Redesigning a nanobody against glutaredoxin-2

The target is mitochondrial glutaredoxin-2 from bdelloid rotifers. Its binding site combines a helix face, a strand and nearby loops, and offers both aromatic and acidic side chains. The structures and outcomes here all come from computer prediction, and none has been tested in the laboratory.

Target sequence: MRVCRGKNAFYPFDGFLPIQLKKPFHSDTTKMPSAAEHIQELIHQYPVVVFSKSTCPYCRTAKKLLSKYNLEDKYYVLELNELSNTDEYQDELKNLTDDRTVPRIFIGGKCIGDEEDLENLEKQGDLTVLLKKHKAIEDL

Starting nanobody: EVQLQASGGGLVQAGGSLRLSCAASRSISKNNVLGWYRQAPGKQRELVASIFKSGFRFYPDSVKGRFAISRDNAENTVYLQMNSLKPEDTAVYYCNTGQGGNRDFWGQGTQVTVSS

In silico complex, binder last:
Amino acid sequence: MRVCRGKNAFYPFDGFLPIQLKKPFHSDTTKMPSAAEHIQELIHQYPVVVFSKSTCPYCRTAKKLLSKYNLEDKYYVLELNELSNTDEYQDELKNLTDDRTVPRIFIGGKCIGDEEDLENLEKQGDLTVLLKKHKAIEDL
Amino acid sequence: EVQLQASGGGLVQAGGSLRLSCAASRSISKNNVLGWYRQAPGKQRELVASIFKSGFRFYPDSVKGRFAISRDNAENTVYLQMNSLKPEDTAVYYCNTGQGGNRDFWGQGTQVTVSS
Repeated sequence: MRVCRGKNAFYPFDGFLPIQLKKPFHSDTTKMPSAAEHIQELIHQYPVVVFSKSTCPYCRTAKKLLSKYNLEDKYYVLELNELSNTDEYQDELKNLTDDRTVPRIFIGGKCIGDEEDLENLEKQGDLTVLLKKHKAIEDL
Repeated sequence: EVQLQASGGGLVQAGGSLRLSCAASRSISKNNVLGWYRQAPGKQRELVASIFKSGFRFYPDSVKGRFAISRDNAENTVYLQMNSLKPEDTAVYYCNTGQGGNRDFWGQGTQVTVSS
């Protein structure tokens, strides 16, 4: 069932429709968010986000690499296998990043890639710089 | 590290309501998201509600319109109001922050049993 589309009073009335009840669109506090909205909220709320499956070896390797840093409350993991609609999340990750596979890693709201990409940043010393830039770790 | 303890479970008839509480060992005002999870025997753990510091709330379709998550930072407590309960909601319920280190510590949880 789609979200109700109450008619807003600001827009011109479409002359084809019969008289509708004056149902103001009520600010609906029970709206269920989509996978896209959930992903966007996470990547904007946390400097570091890993979309993961707990059974995936590459995901475990990526999380272990990140555990070397004192990320504290700057780091969030969403385990997609804990969701009833895992495929919807992976489809949205594909829309955002052109890759539906896990791990999908975001720093500063931008996708940096998978475990291999994270490892390459680490080897070149670039991961520390990126984490400091986005305030995931202290500058000192 | 924030230690979280879920409580408020019990036995309830289908169609009934329960309110779960999650007490934190320290302030939760800095946690950007807090979540409720459940696990039935032989099933994988499922995320059933999240509340963000921004006020954004997430619910999967299985509990949509029936469960409501809220937080009270002054009492360091997160709540899960469960209405119109179904036998399918029977599980052990847990709360967690979802932050990396905290996902290693789930605690005992609280049992919810919904009878027909």

Numbering runs sequentially along each chain, without an antibody scheme. Replacements are always in the binder, whose three binding loops are CDR1, CDR2 and CDR3. Each variant is made from the baseline, the best design so far, and takes its place only if predicted to be better.

Q: Does Q99Y gain or lose affinity relative to the baseline?

A: It is predicted to lose a great deal. Q99, in CDR3, rests against target Y46 and D73. With tyrosine, the binder cannot be placed reliably, perhaps because the rigid ring needs too much room.

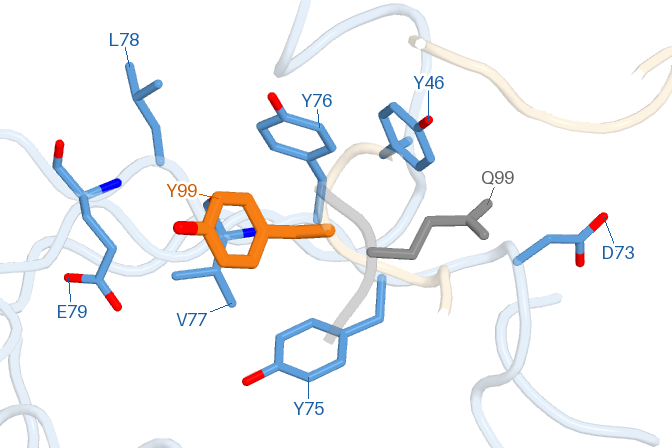
Q99Y is laid onto the earlier pose near target Y46, D73 and Y76, with the old side chain gray, the new one orange and the target blue. Only one of the repeated predictions is pictured each time, with dashes for its possible hydrogen bonds; the text counts only contacts that most of the models share.

Q: Should I expect Q99G to boost binding?

A: Yes, a boost is predicted, and Q99G enters the baseline. Glycine gives up the contacts with target Y46 and D73 and only grazes Y75 and Y76. Removing the side chain may let CDR3 settle more easily along the target's strand.

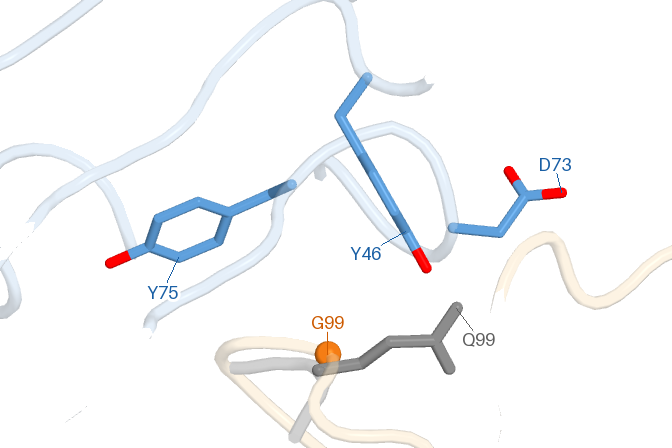
Q99G is shown with target Y46, D73 and Y75.

Q: Does F52P+F58L+R103L hurt or help binding?

A: It is predicted to hurt badly. In CDR2, F52 lies against target H38, E41, L42 and Q45, and F58 against H38. In CDR3, R103 touches target V77 and forms a salt bridge with E82. Two rings and a charge go at once, and no dependable complex emerges.

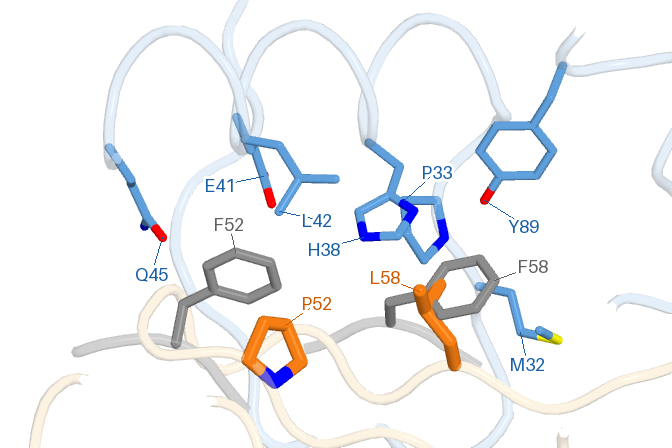
F52P and F58L are shown with target H38, E41, L42 and Q45.

Q: Does K30S+V33T+S54T favour binding or disfavour it?

A: The prediction favours it, and all three are carried forward. In CDR1, T33 keeps valine's contacts with target Y46 and Y76 and its backbone hydrogen bond to Y46. Threonine is similar in shape but has a hydroxyl, and it adds hydrogen bonds to Q45 and Y46.

Those bonds may outweigh the losses, though no replacement is isolated. Binder position 30 stops brushing target D73, position 54 loses its hydrogen bond to E41, and binder N32 loses its bond to the Q45 backbone and its packing against Y46.

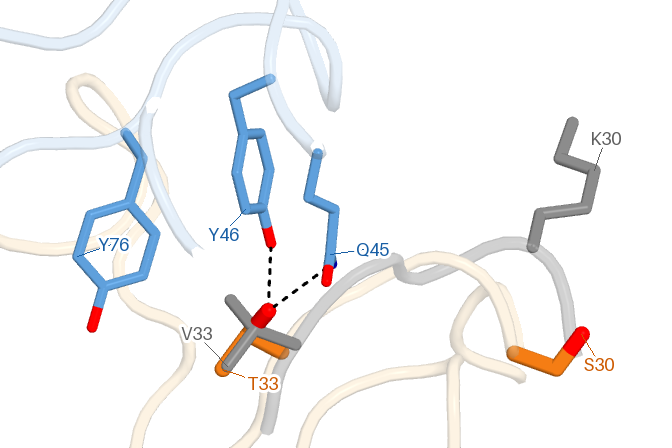
V33T and K30S are shown with target Q45, Y46 and Y76.

Q: How does S29H alter recognition of the target?

A: Modelled recognition worsens sharply. S29, in CDR1, only skims target D73, and histidine finds no lasting partner. The binder moves, its K64 reaching target M32 while F52 leaves Q45 and R103 leaves V77. The local contacts do not explain this movement.

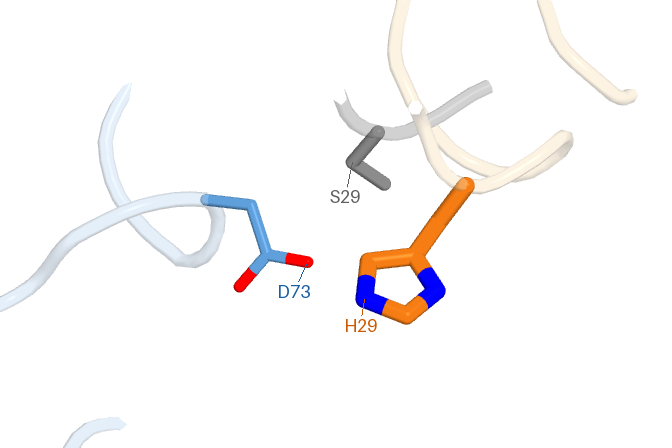
S29H is shown with target D73.

Q: Is affinity gained or lost with F56W+F58L+G98P?

A: A large loss is predicted, with no reliable docking. Binder F56 had covered target E37 and E41, F58 had touched H38 and L83, and G98 had bonded backbone to backbone with V77. Proline restricts the backbone and lacks an amide hydrogen, so it may spoil that pairing, though the ring replacements could also matter.

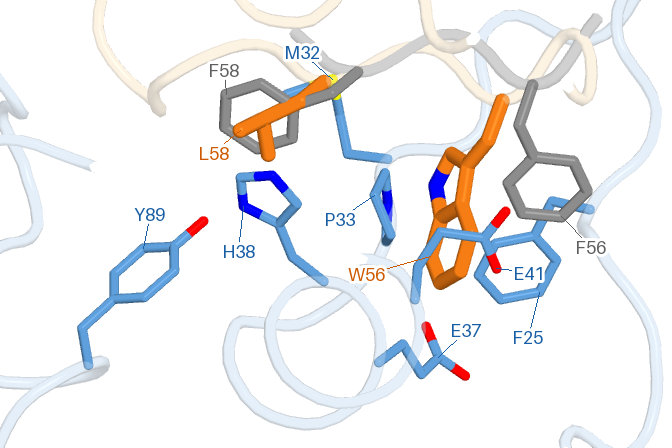
F56W and F58L are shown with target E37, H38 and E41.

Q: Is T33S+F52M+G100K likely to boost binding?

A: No, expect a steep decline. Binder S33 still bonds to target Y46 but loses the Q45 bond and the packing against both tyrosines, plausibly for want of threonine's methyl. M52 reaches only target E41 and L42, and K100 loses glycine's backbone bond to Y75. The binder also shifts, breaking its R45 salt bridge to target E82 and its G98 and R103 contacts with V77.

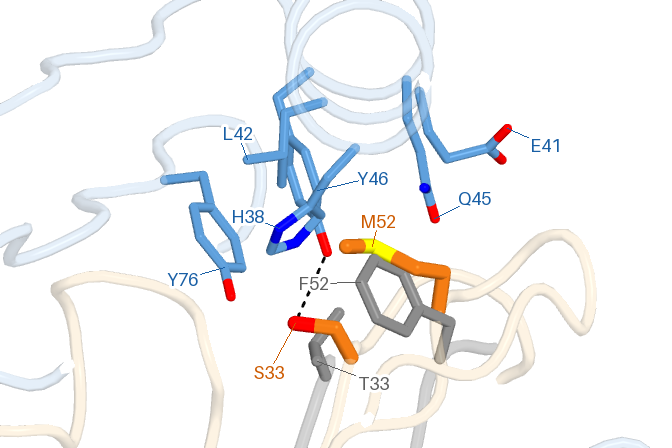
F52M and T33S are shown with target L42, Q45, Y46 and Y76.

Q: Would T33V+N102P+R103G help or hurt?

A: It hurts greatly in the prediction, leaving the binder's placement uncertain. Valine lacks the hydroxyl for bonding to target Q45 and Y46, and glycine cannot form the salt bridge to E82. Binder N102 had no regular partner, but proline could reshape CDR3.

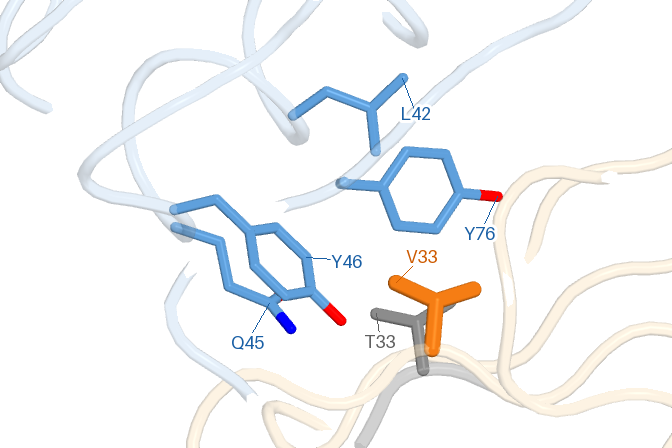
T33V is laid onto the earlier pose beside target Q45, Y46 and Y76.

Q: Is binding favoured or disfavoured by T33V+T54R+R103G?

A: It is strongly disfavoured, as computed, again without a trustworthy complex. Binder T54 had only light contact with target E41 and Q45. This variant and the previous one share T33V+R103G, which casts suspicion on that pair without separating its members.

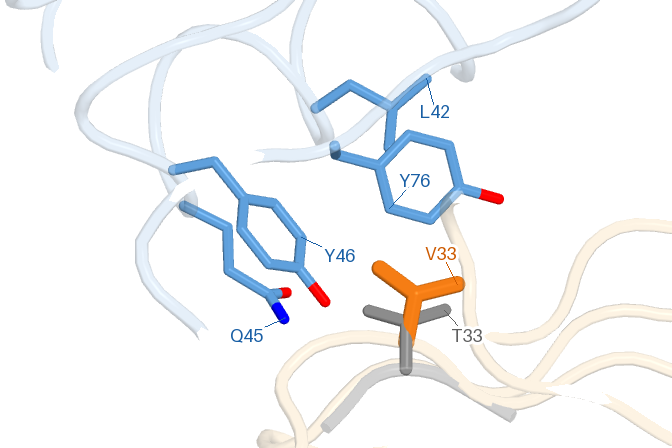
T33V is overlaid on the earlier pose near target L42, Q45 and Y46.

Q: What does T33I+F52L+G98Q do to recognition?

A: Predicted recognition becomes much worse, and no convincing arrangement is found. Isoleucine removes the hydroxyl near target Q45 and Y46, leucine offers the helix less surface than phenylalanine, and glutamine may crowd the backbone pairing with V77.

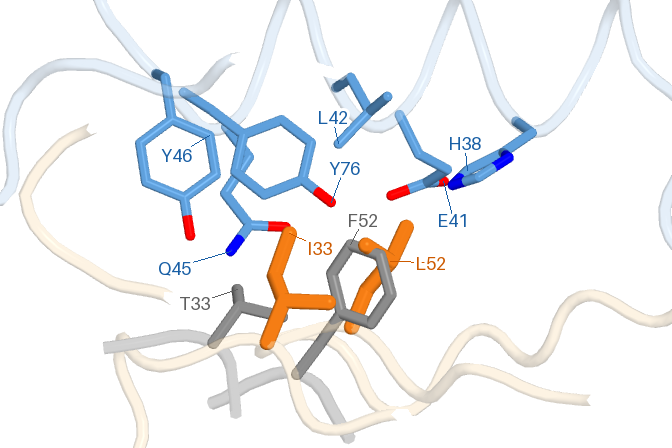
F52L and T33I are shown with target H38, L42, Q45 and Y46.

Q: Does S29E+T33H+G99R lose affinity or gain it?

A: It is expected to lose heavily. Binder E29 has no stable partner. H33 stays against both target tyrosines and keeps the backbone bond, but trades the side-chain bonds to Q45 and Y46 for one to Y76. R99 meets target E72 and D73, while binder F52 loses Q45. Further contacts appear, including binder N32 with target Y46, but evidently do not compensate.

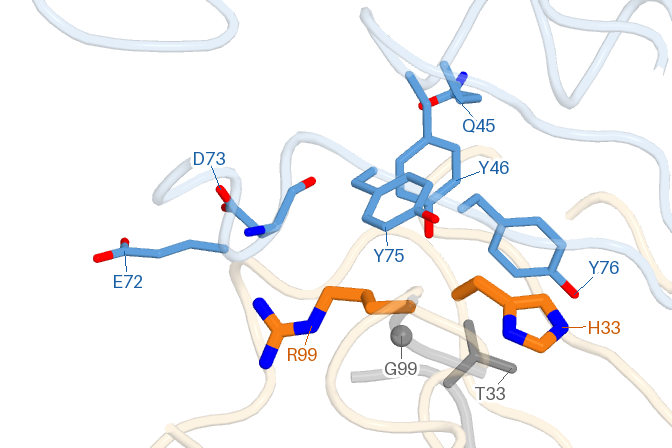
T33H and G99R are shown with target Y46, E72, D73 and Y76.

Q: Should I expect a boost from F56R+F58W+G100T?

A: No, a marked decline is predicted, and the binder finds no secure position. Arginine might seem suited to target E37 and E41, but it replaces a ring that lies against them. Tryptophan adds bulk near H38, and threonine may strain the backbone bond to Y75.

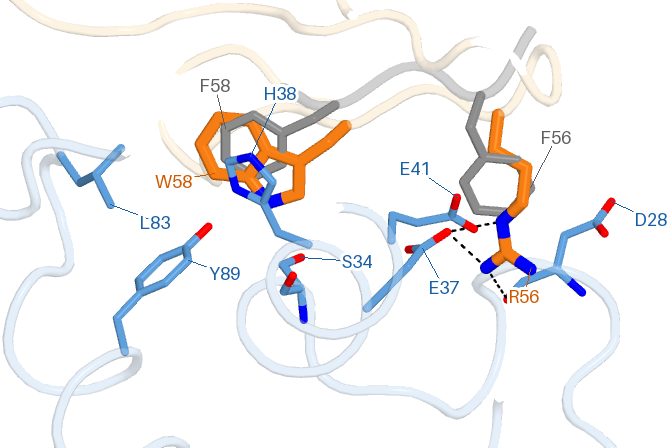
F56R and F58W are shown with target E37, H38, E41 and L83.

Q: Does R103K hurt binding or help it?

A: It hurts considerably, by prediction. Lysine keeps the salt bridge with target E82 but loses the contact with V77. Charge alone therefore seems insufficient, and arginine's longer reach and flat tip probably matter.

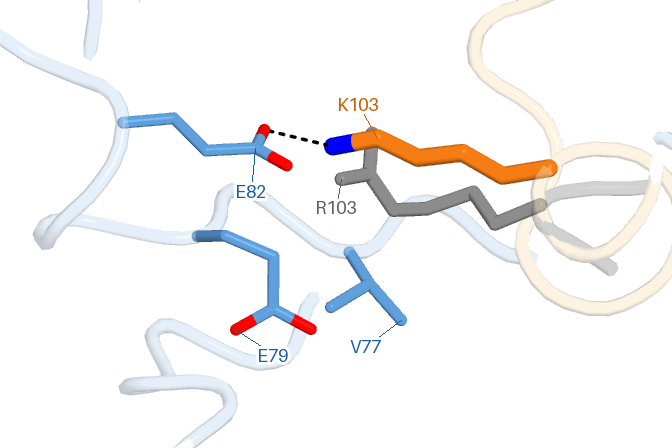
R103K is shown with target V77, E79 and E82.

Q: Does F56H+F58H+G99V favour or disfavour binding?

A: The prediction strongly disfavours it. Binder H56 gains a hydrogen bond to target E41 but leaves E37, H58 gains one to Y89 but leaves L83, and V99 touches D73. The new bonds may not repay the lost nonpolar packing, or valine may hinder CDR3.

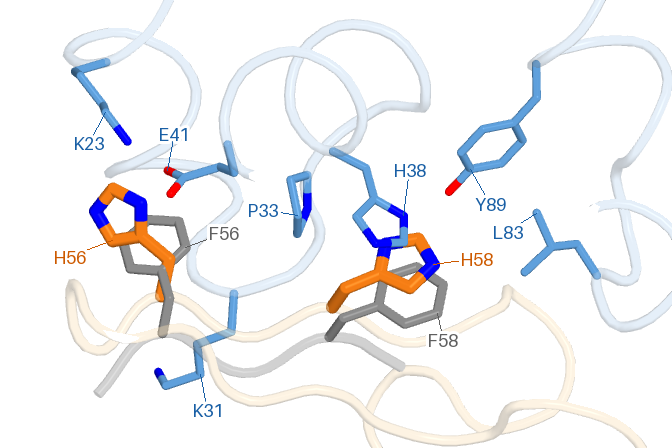
F56H and F58H are shown with target H38, E41, L83 and Y89.

Q: How does N32R+F58I+Y59F change recognition?

A: Computed recognition deteriorates greatly, with no credible docking. Binder N32 only grazed target Y46 and D73, and Y59 had no consistent contact. Losing the F58 ring against target H38 and L83 is the most direct explanation, though unproven.

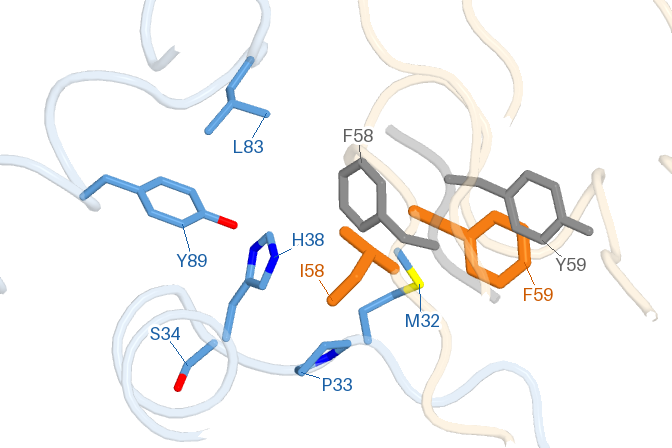
F58I and Y59F are shown with target H38, L83 and Y89.

Q: Does affinity rise or fall with F58W+G99V+G100K?

A: Predicted affinity falls a long way, and the complex is unresolved. Tryptophan enlarges the ring beside target H38 and L83. Replacing two glycines may also deny CDR3 the shape it needs along Y75 to V77.

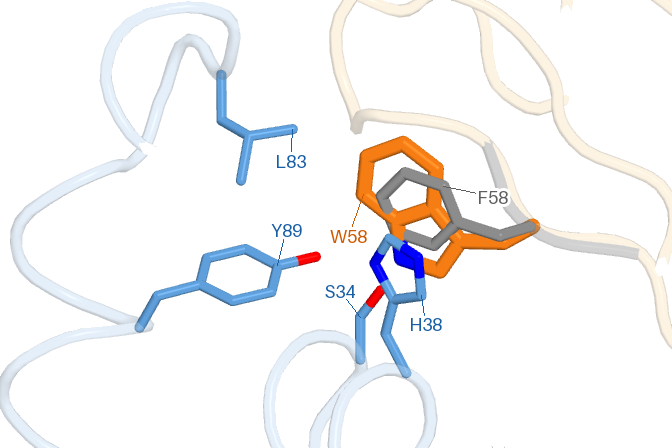
F58W is laid onto the earlier pose beside target H38, L83 and Y89.

Q: Will T33F+F56E+R103G boost binding?

A: No, expect a severe decline, with no reliable placement. Phenylalanine puts bulk where threonine bonded to target Q45 and Y46, glutamate may be repelled by E37 and E41, and glycine gives up the E82 salt bridge.

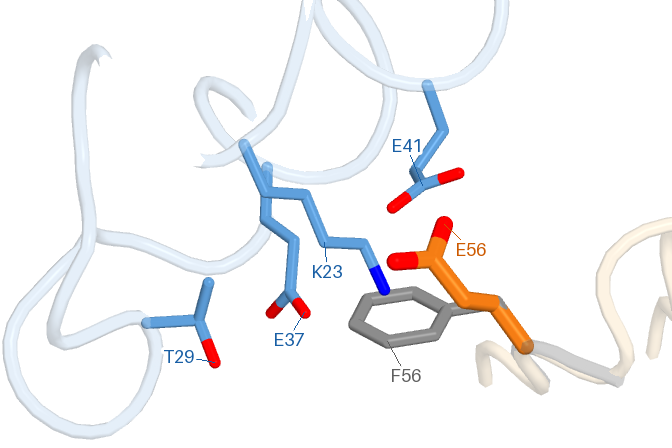
F56E is laid onto the earlier pose near target E37 and E41.

Q: Is T33N+F58S+G98A a help or a hindrance?

A: It is predicted to be a major hindrance, and no dependable complex forms. Asparagine is polar but lacks threonine's shape against target Y46 and Y76. Serine removes the ring at H38 and L83, and alanine may disturb the pairing with V77.

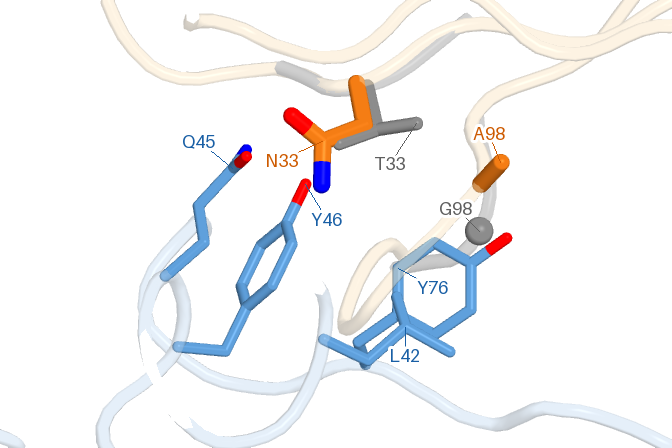
T33N and G98A are laid onto the earlier pose with target Q45, Y46 and Y76.

The best design overall carries K30S+V33T+S54T+Q99G. It is predicted to bind far better than the starting nanobody, with moderate confidence in the modelled interface.

Final nanobody: EVQLQASGGGLVQAGGSLRLSCAASRSISSNNTLGWYRQAPGKQRELVASIFKTGFRFYPDSVKGRFAISRDNAENTVYLQMNSLKPEDTAVYYCNTGGGGNRDFWGQGTQVTVSS

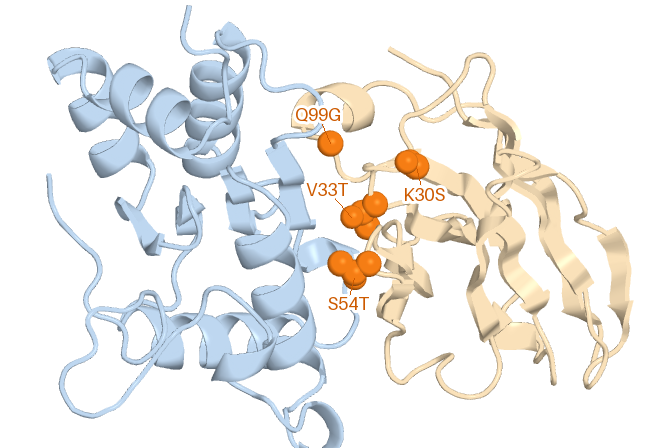
The final complex has the target in pale blue, the binder in pale orange and the side chains changed from the start as orange spheres.

For this target, the predictions favour a small, branched, hydroxyl-bearing threonine at binder position 33, facing target Q45, Y46 and Y76. They favour phenylalanines at 52, 56 and 58 over the helix face and L83. These preferences are tentative, since those positions only changed in combinations. Binder framework residues Y37, Q44, R45 and L47 hold target N81 to L83 and were never varied.

In CDR3, the predictions favour glycines at 98 to 100, with the outer two bonding to the backbone of target V77 and Y75. They also favour arginine at 103, reaching both V77 and E82. The clearest things to avoid are tyrosine at 99, lysine at 103 and histidine at 29, each of which alone sharply weakens predicted binding.